The target is an AraC effector-binding domain-containing protein from Bacillota, and the sequence used here may cover just one domain of it. Its binding site spans helices, strands and loops, mixing aromatic side chains with charged and polar ones.

Target sequence: MEYRIENLDFDLKIIGKGKVVKTNRAFKTIPTLWSGSKKDGFMQQLIELSWEEPKCTLESLLGVCGKEAAIMDDEFTYFMGVRYDGEVPNDMETFFITHSTWAVFPGIGNAWKRLYTEWVPNSGYELADIPCIECYYPPKHKPRNELWVPIIPK

The starting design is a 64-residue minibinder: KKVNLSKRTLRQAIRDLKLRFFEFGYLESNIFGDGLTEEELEKKKKEAEEDKKEFAEWIKEQLQ

A model of the two together, with the target as the first chain:
């Protein structure tokens, strides 16, 4: 299973919009949120902001599932955003990721399928208590998407 | 088949099954509108359902 390690020695600022979704309907609701963001211009706004500040890390559309879902069994916050260190638009929210270590896997679907069953047991790591980040790149980018999984030493 | 996971990590795996996070990545891979055919989308949906069932069975094995 191919992966790389990324160390973030500083806090990441992610901007966008969080939406509370029902856990048992998230599979239907989340795709609708992304489709709606294409239609109402929000996705384009996020993309343009990501281009304003050249970055070497998380320079794509981000889907973040908050850890609040584990606290509230029936709801959680899904955050659609981009990394952006500039002035936050008045209609957007801010989500911070503290300095952390990440295992980064190309191919989100394959990574989720094998993360717990194959990678974690053989890695020498445990998962940290911060959200995983789904990183979505434009069509010509390789890889097309990545899963960022927070890790700590076992 | 049982693997060596901490109780905390297994709890995270159970949460991810409930929230179906791994299926979101699979379905959301088309968020830029890459133009998958109906047949391609249906195949991806069937694969995700099968992956969910396999993961659920794997979770049961870890709890025994």
């Amino acid at each position: 299973m191919e992966y790389r390690i990324e160390n973030l020695d500083f806090d990441l600022k992610i901007i966008g919009k969080g939406k509370v979704v029902k856990t048992n309907r998230a599979f239907k609701t989340i795709p609708t949120l992304w489709s709606g963001s294409k239609k109402d211009g929000f996705m384009q706004q996020l993309i343009e902001l990501s281009w304003e500040e050249p970055k070497c890390t998380l320079e794509s559309l981000l889907g973040v599932c908050g850890k609040e879902a584990a606290i509230m069994d029936d709801e959680f916050t899904y955050f659609m955003g981009v990394r952006y260190d500039g002035e936050v638009p008045n209609d957007m929210e801010t989500f911070f990721i503290t300095h952390s270590t990440w295992a980064v896997f190309p191919g989100i679907g394959n990574a989720w399928k094998r993360l717990y069953t194959e990678w974690v047991p053989n890695s020498g790591y445990e998962l940290a208590d911060i959200p995983c980040i789904e990183c979505y790149y434009p069509p010509k980018h390789k890889p097309r998407n990545e899963l960022w999984v927070p890790i700590i030493p076992k | 088949k049982k693997v060596n996971l901490s109780k905390r990590t297994l709890r995270q795996a159970i949460r991810d099954l409930k929230l179906r996070f791994f299926e979101f990545g699979y379905l959301e891979s088309n968020i830029f509108g890459d133009g998958l055919t109906e047949e391609e989308l249906e195949k991806k949906k069937k694969e995700a359902e099968e992956d969910k069932k396999e993961f659920a069975e794997w979770i049961k094995e870890q709890l025994q």

At the outset, the binder's first and third helices meet around target Y116, while its second helix lies against target W34 and Y136. All structures and binding changes here are computed, not measured in the lab. Each mutant is made from the best design so far, called the working design, and compared with it.

## Mutant 1: L5W/T9V/F32I

Binder L5, in the opening loop, rests on target V120 and P121. T9 in helix 1 touches target Y116, and F32 in helix 2 lies against target I47, L61 and Y136 through P139. As far as binding goes, L5W/T9V/F32I is predicted to be highly detrimental.

The mutant cannot be placed on the target with confidence, so there are no contacts to show which mutation is responsible.

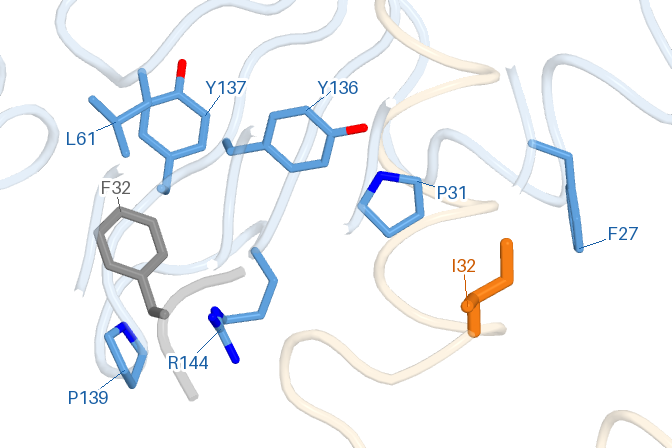
F32I, overlaid on the earlier pose near target L61, Y136 and P139, with the old side chain gray, the new one orange and target residues blue. Dashes in these pictures mark polar contacts in a single prediction; the discussion ignores those that don't recur across predictions.

## Mutant 2: L19I/E23D/Y26E

L19 in helix 1 touches target A69 and F76, while binder E23, in the following loop, and Y26, in helix 2, have no stable partners. Swapping in L19I/E23D/Y26E is expected to make a stronger binder, and this becomes the working design.

I19 keeps target F76 and picks up T23 and A26, D23 grazes target F27, and E26 remains free. Binder L27 gains target P31, while binder I31 loses target L61. The region may settle more snugly, though no single mutation can take the credit.

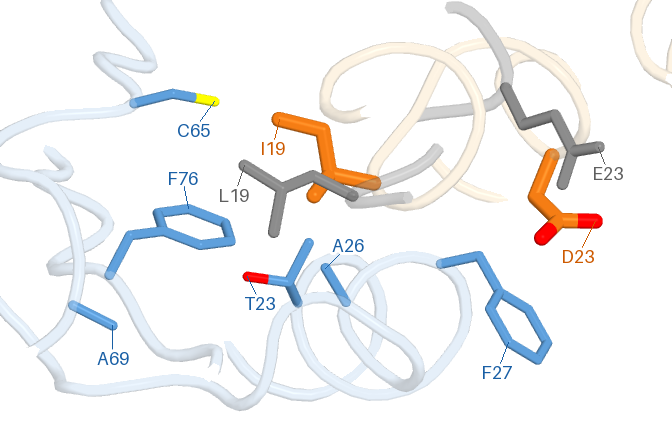
L19I and E23D near target T23, A26, F27 and F76.

## Mutant 3: V3H

V3, in the binder's opening loop, leans on target P121. When V3H is introduced into the working design, predicted binding declines.

H3 still touches that proline, and binder R20 gains a contact with target E134, so the contacts don't explain the drop. A compact, nonpolar valine may simply suit the proline ring better.

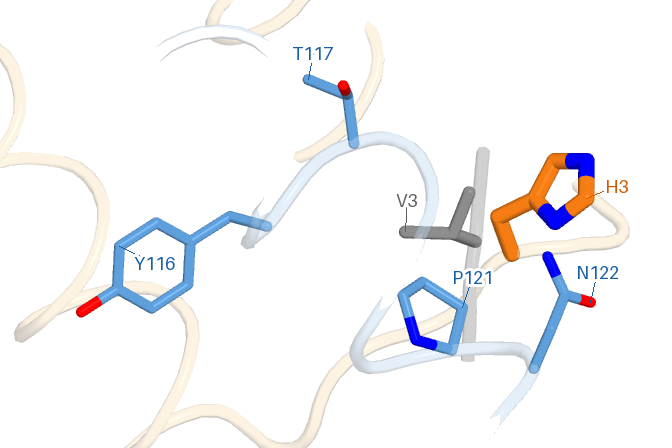
V3H beside target P121 and N122.

## Mutant 4: L5S/Q12Y/D23V

Binder L5 covers target V120 and P121, Q12 in helix 1 now touches target Y116, and loop residue D23 brushes target F27. With L5S/Q12Y/D23V, the binder's modelled hold is far looser.

No reliable arrangement of the complex emerges. Serine gives up leucine's greasy surface and tyrosine could crowd helix 1, but neither effect can be separated from D23V.

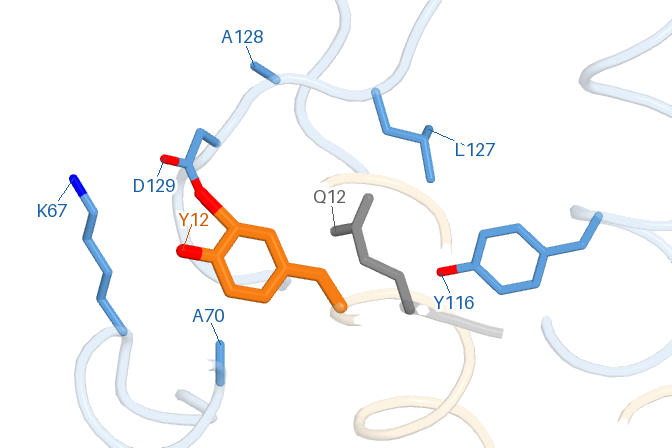
Q12Y near target Y116, L127 and A128.

## Mutant 5: R8I

R8 in helix 1 donates a hydrogen bond to the backbone of target L127. In terms of predicted binding, R8I is detrimental.

I8 finds no lasting contact. Isoleucine's side chain is shorter and cannot hydrogen bond, so the loss of that polar link probably explains the result.

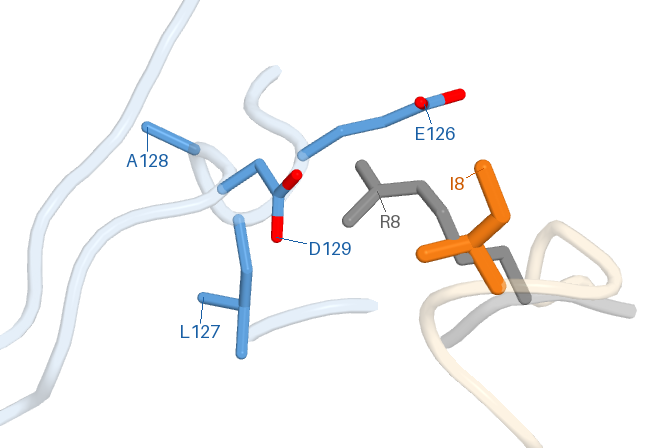
R8I beside target E126 and L127.

## Mutant 6: A13L

A13 in helix 1 sets its methyl group against target Y116. Swapping in A13L is predicted to leave a much weaker binder.

The binder's position on the target becomes uncertain. Alanine probably lets the helix come close to the tyrosine, leaving too little room for leucine.

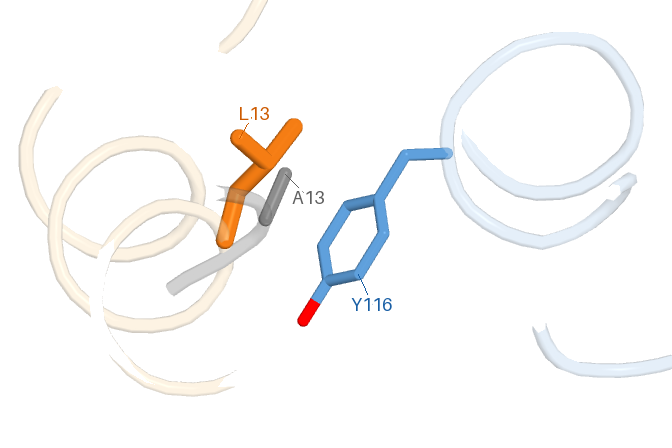
A13L next to target Y116.

## Mutant 7: E49L

E49 sits in the binder's third helix without a consistent target contact. When E49L is introduced, computed binding improves greatly, and the mutation joins the working design.

L49 settles against target F27. Binder D23 now forms a backbone-to-backbone hydrogen bond with that same residue, and binder F22 gains target A26 and Y78. Leucine likely gives the phenyl ring a better neighbour than a charged glutamate does, helping to seat the binder's loop as well.

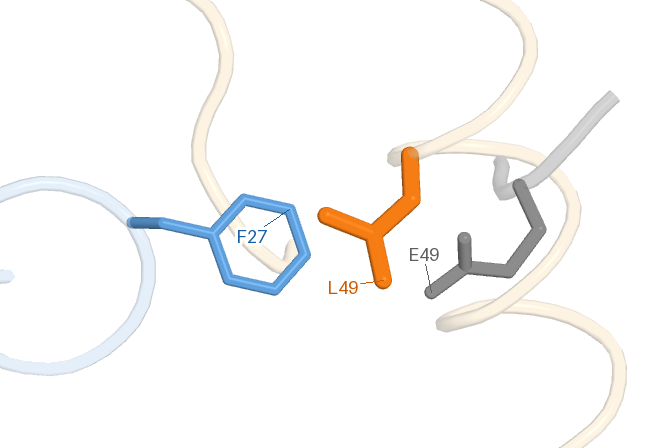
E49L next to target F27.

## Mutant 8: F32Q

F32 in helix 2 now lies against target W51 and Y136 through P139. The mutation is F32Q, and the predicted hold on the target is tighter, so it is carried forward.

Q32 touches target Y136 and R144 and makes hydrogen bonds to target N145 and the backbones of Y137 and R144. This patch offers polar groups that a phenyl ring cannot satisfy, which probably makes glutamine's amide the better match.

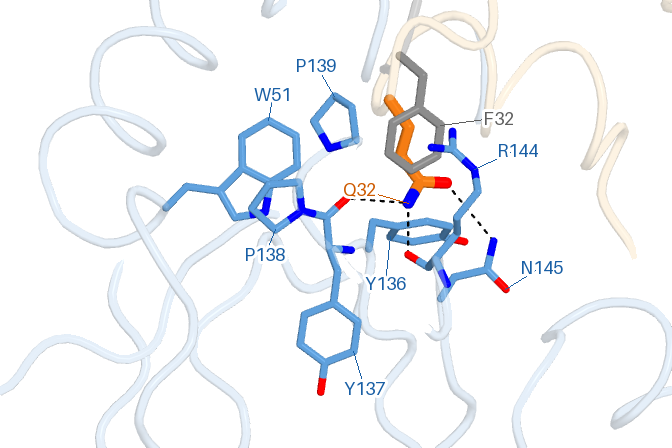
F32Q among target Y136, Y137, R144 and N145.

## Mutant 9: E26W

E26 in helix 2 has by now come to rest on target P31. As far as modelled binding goes, E26W is strongly detrimental.

W26 keeps the proline contact and binder I19 picks up target T23, but binder F22 loses target A26, I30 and Y78. The bulky indole may unseat the neighbouring loop, which would fit with the earlier gain in a mutant that removed tyrosine here.

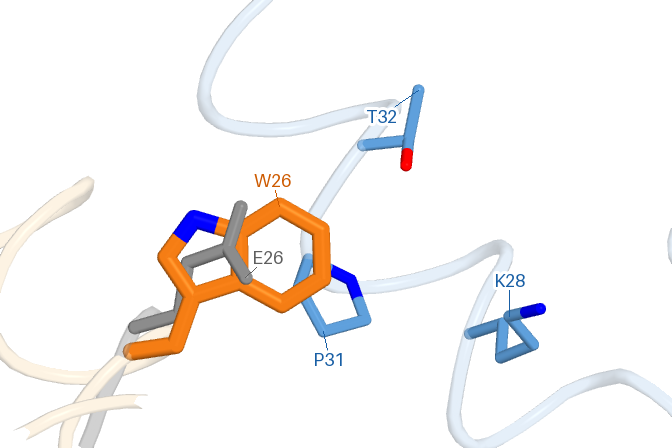
E26W near target K28, P31 and T32.

## Mutant 10: W58S

W58 in helix 3 covers target Y116 and T117. Putting in W58S is expected to weaken binding sharply.

The complex no longer has a dependable predicted arrangement. Serine is presumably too small to replace the broad indole surface, which may also support the binder's own fold.

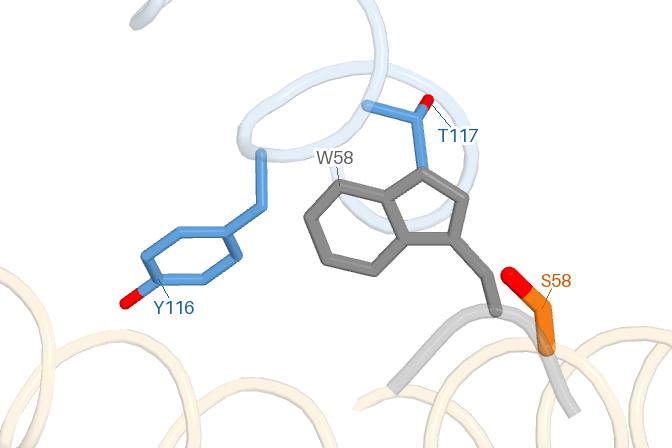
W58S, overlaid on the earlier pose beside target Y116 and T117.

## Mutant 11: R8V/K18G/F22Y

In helix 1, R8 forms a salt bridge with target E126 and bonds to the L127 backbone, while K18 touches target T23. Binder loop residue F22 nestles among target A26, I30 and Y78. When R8V/K18G/F22Y enters the working design, predicted binding falls steeply.

The mutant has no trustworthy placement. Replacing R8 was already unfavorable alone, but glycine could also destabilize the helix, and tyrosine's hydroxyl might not fit.

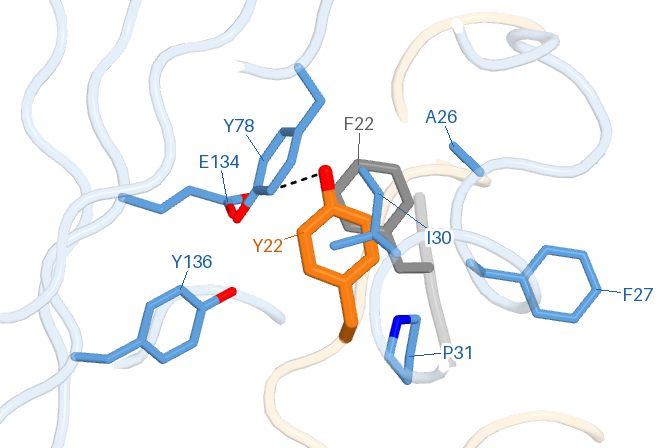
F22Y among target A26, I30 and Y78.

## Mutant 12: S6D/R15L/I19L

Binder loop residue S6 skims target E126. In helix 1, R15 hydrogen bonds to the backbone of target E68, and I19 touches target C65 and F76. The computed effect of S6D/R15L/I19L is a much looser grip.

Neither D6 nor L15 holds a contact. L19 touches target T23 and F76, and binder F22 loses target Y78. The missing hydrogen bond, shifted packing and a negative charge near target E126 could all contribute.

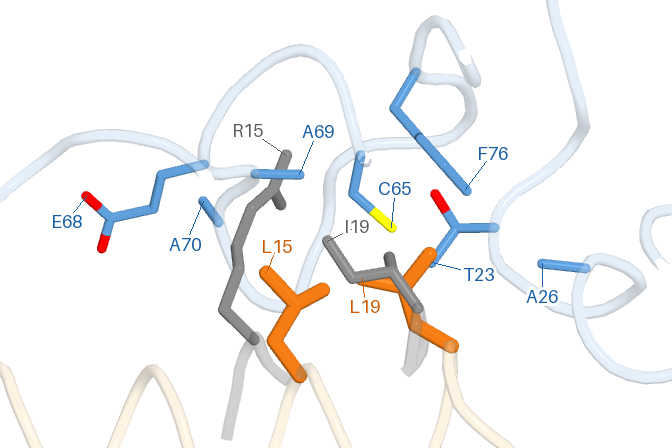
I19L and R15L near target T23, C65, E68 and F76.

## Mutant 13: K18Q/R20V/D23N

Binder K18 touches target T23. In the next loop, R20 lies along target C65, W112 and C132 and bonds to the C132 backbone, while D23 packs and hydrogen bonds with target F27. For predicted binding, K18Q/R20V/D23N is very detrimental.

Q18 keeps its partner, but V20 retains only target W112, and N23 merely grazes target F27 and P31. Binder I19 gains target T23 and A26, while binder F22 loses target A26, I30 and Y78. The loop seems to lose its anchoring, though the mutations' shares are unknown.

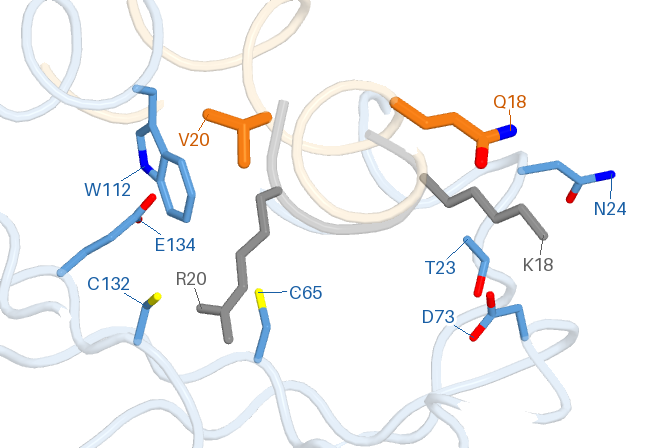
R20V and K18Q near target T23, C65, W112 and C132.

## Mutant 14: A13N

A13 in helix 1 still sits against target Y116. Swapping in A13N is predicted to give a far weaker binder.

As with leucine, no clear binding position emerges. A polar and a nonpolar replacement fare alike, suggesting that size is the constraint.

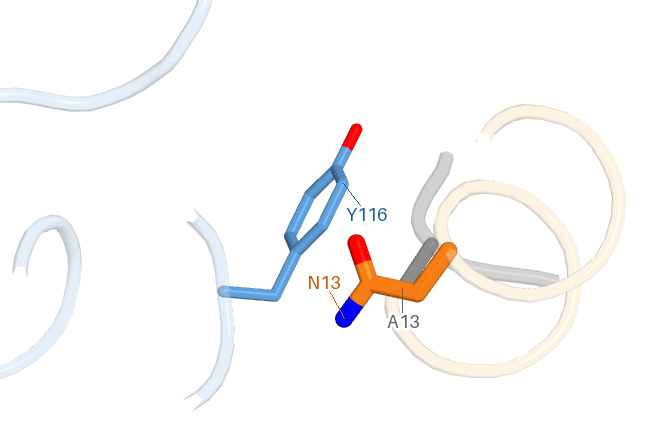
A13N, overlaid on the earlier pose next to target Y116.

## Mutant 15: D23M/F24T/W58D

Binder D23 holds target F27, F24 in helix 2 contacts target I108, G109 and W112, and W58 in helix 3 covers target Y116 and T117. Once D23M/F24T/W58D is introduced, modelled binding declines severely.

The binder cannot be positioned reliably. Losing W58 could be enough, judging by W58S, so this says little about F24 itself.

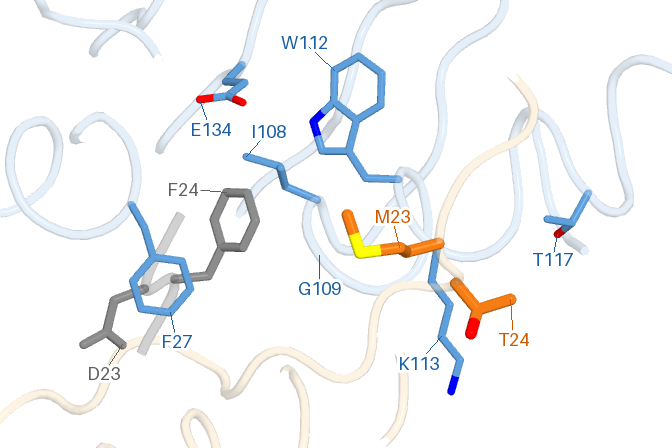
D23M and F24T, overlaid on the earlier pose near target F27, I108, G109 and W112.

## Mutant 16: D23Y

Binder loop residue D23 meets target F27 through both packing and a backbone hydrogen bond. With D23Y alone, the predicted hold is far looser.

Y23 still touches target F27, but the hydrogen bond is gone. Binder K45 and A48 lose that ring, and binder F22 loses target Y78. Since even the similarly sized asparagine lacked the bond in a combined mutant, aspartate may support the loop's shape through charge as well as size.

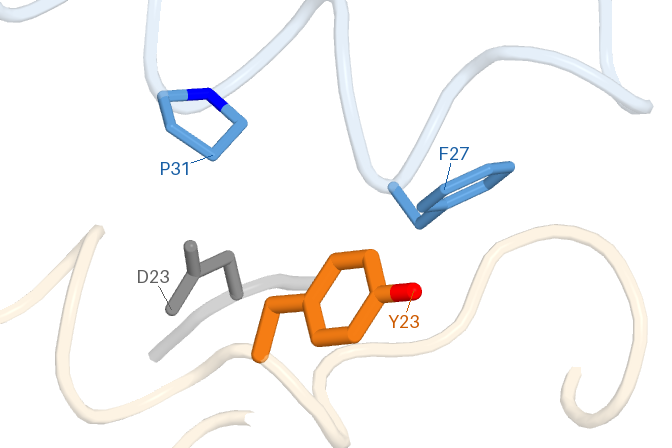
D23Y beside target F27 and P31.

## What this target wants

The best design carries L19I/E23D/Y26E/F32Q/E49L. It has a confidently modelled interface and is predicted to bind far better than the start.

Final sequence: KKVNLSKRTLRQAIRDLKIRFFDFGELESNIQGDGLTEEELEKKKKEALEDKKEFAEWIKEQLQ

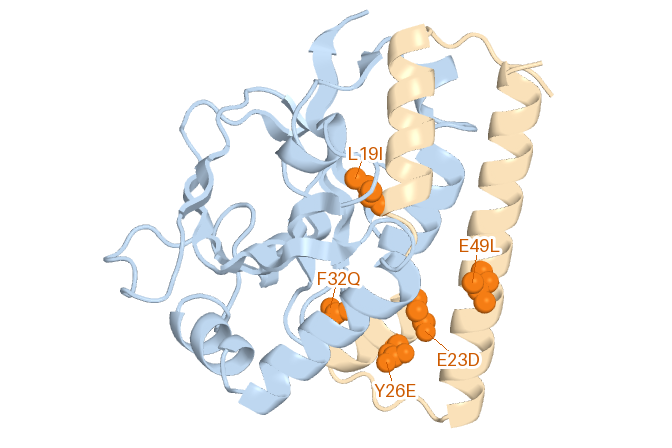
The final complex, with the target pale blue, the binder pale orange and side chains that differ from the start as orange spheres.

Around target Y116, the predictions favor a tiny alanine at binder position 13 and a broad tryptophan at 58. Nearby, they prefer valine at 3 against target P121, and arginine at 8 to reach target E126 and the L127 backbone.

Around target F27, they favor a nonpolar leucine at binder position 49 and aspartate at 23. They also appear to reward a well-seated loop, with R20 reaching target C132 and F22 against target A26, I30 and Y78, although neither binder residue was mutated alone. At binder position 32, they favor a glutamine that can hydrogen bond to target N145 and the nearby backbone.

The predictions argue against enlarging binder position 13, shrinking 58, making 8 hydrophobic, or putting bulky aromatics at 23 or 26. A larger side chain can keep its own contact while its neighbours lose theirs, so added surface is worth having only where the rest of the interface stays seated.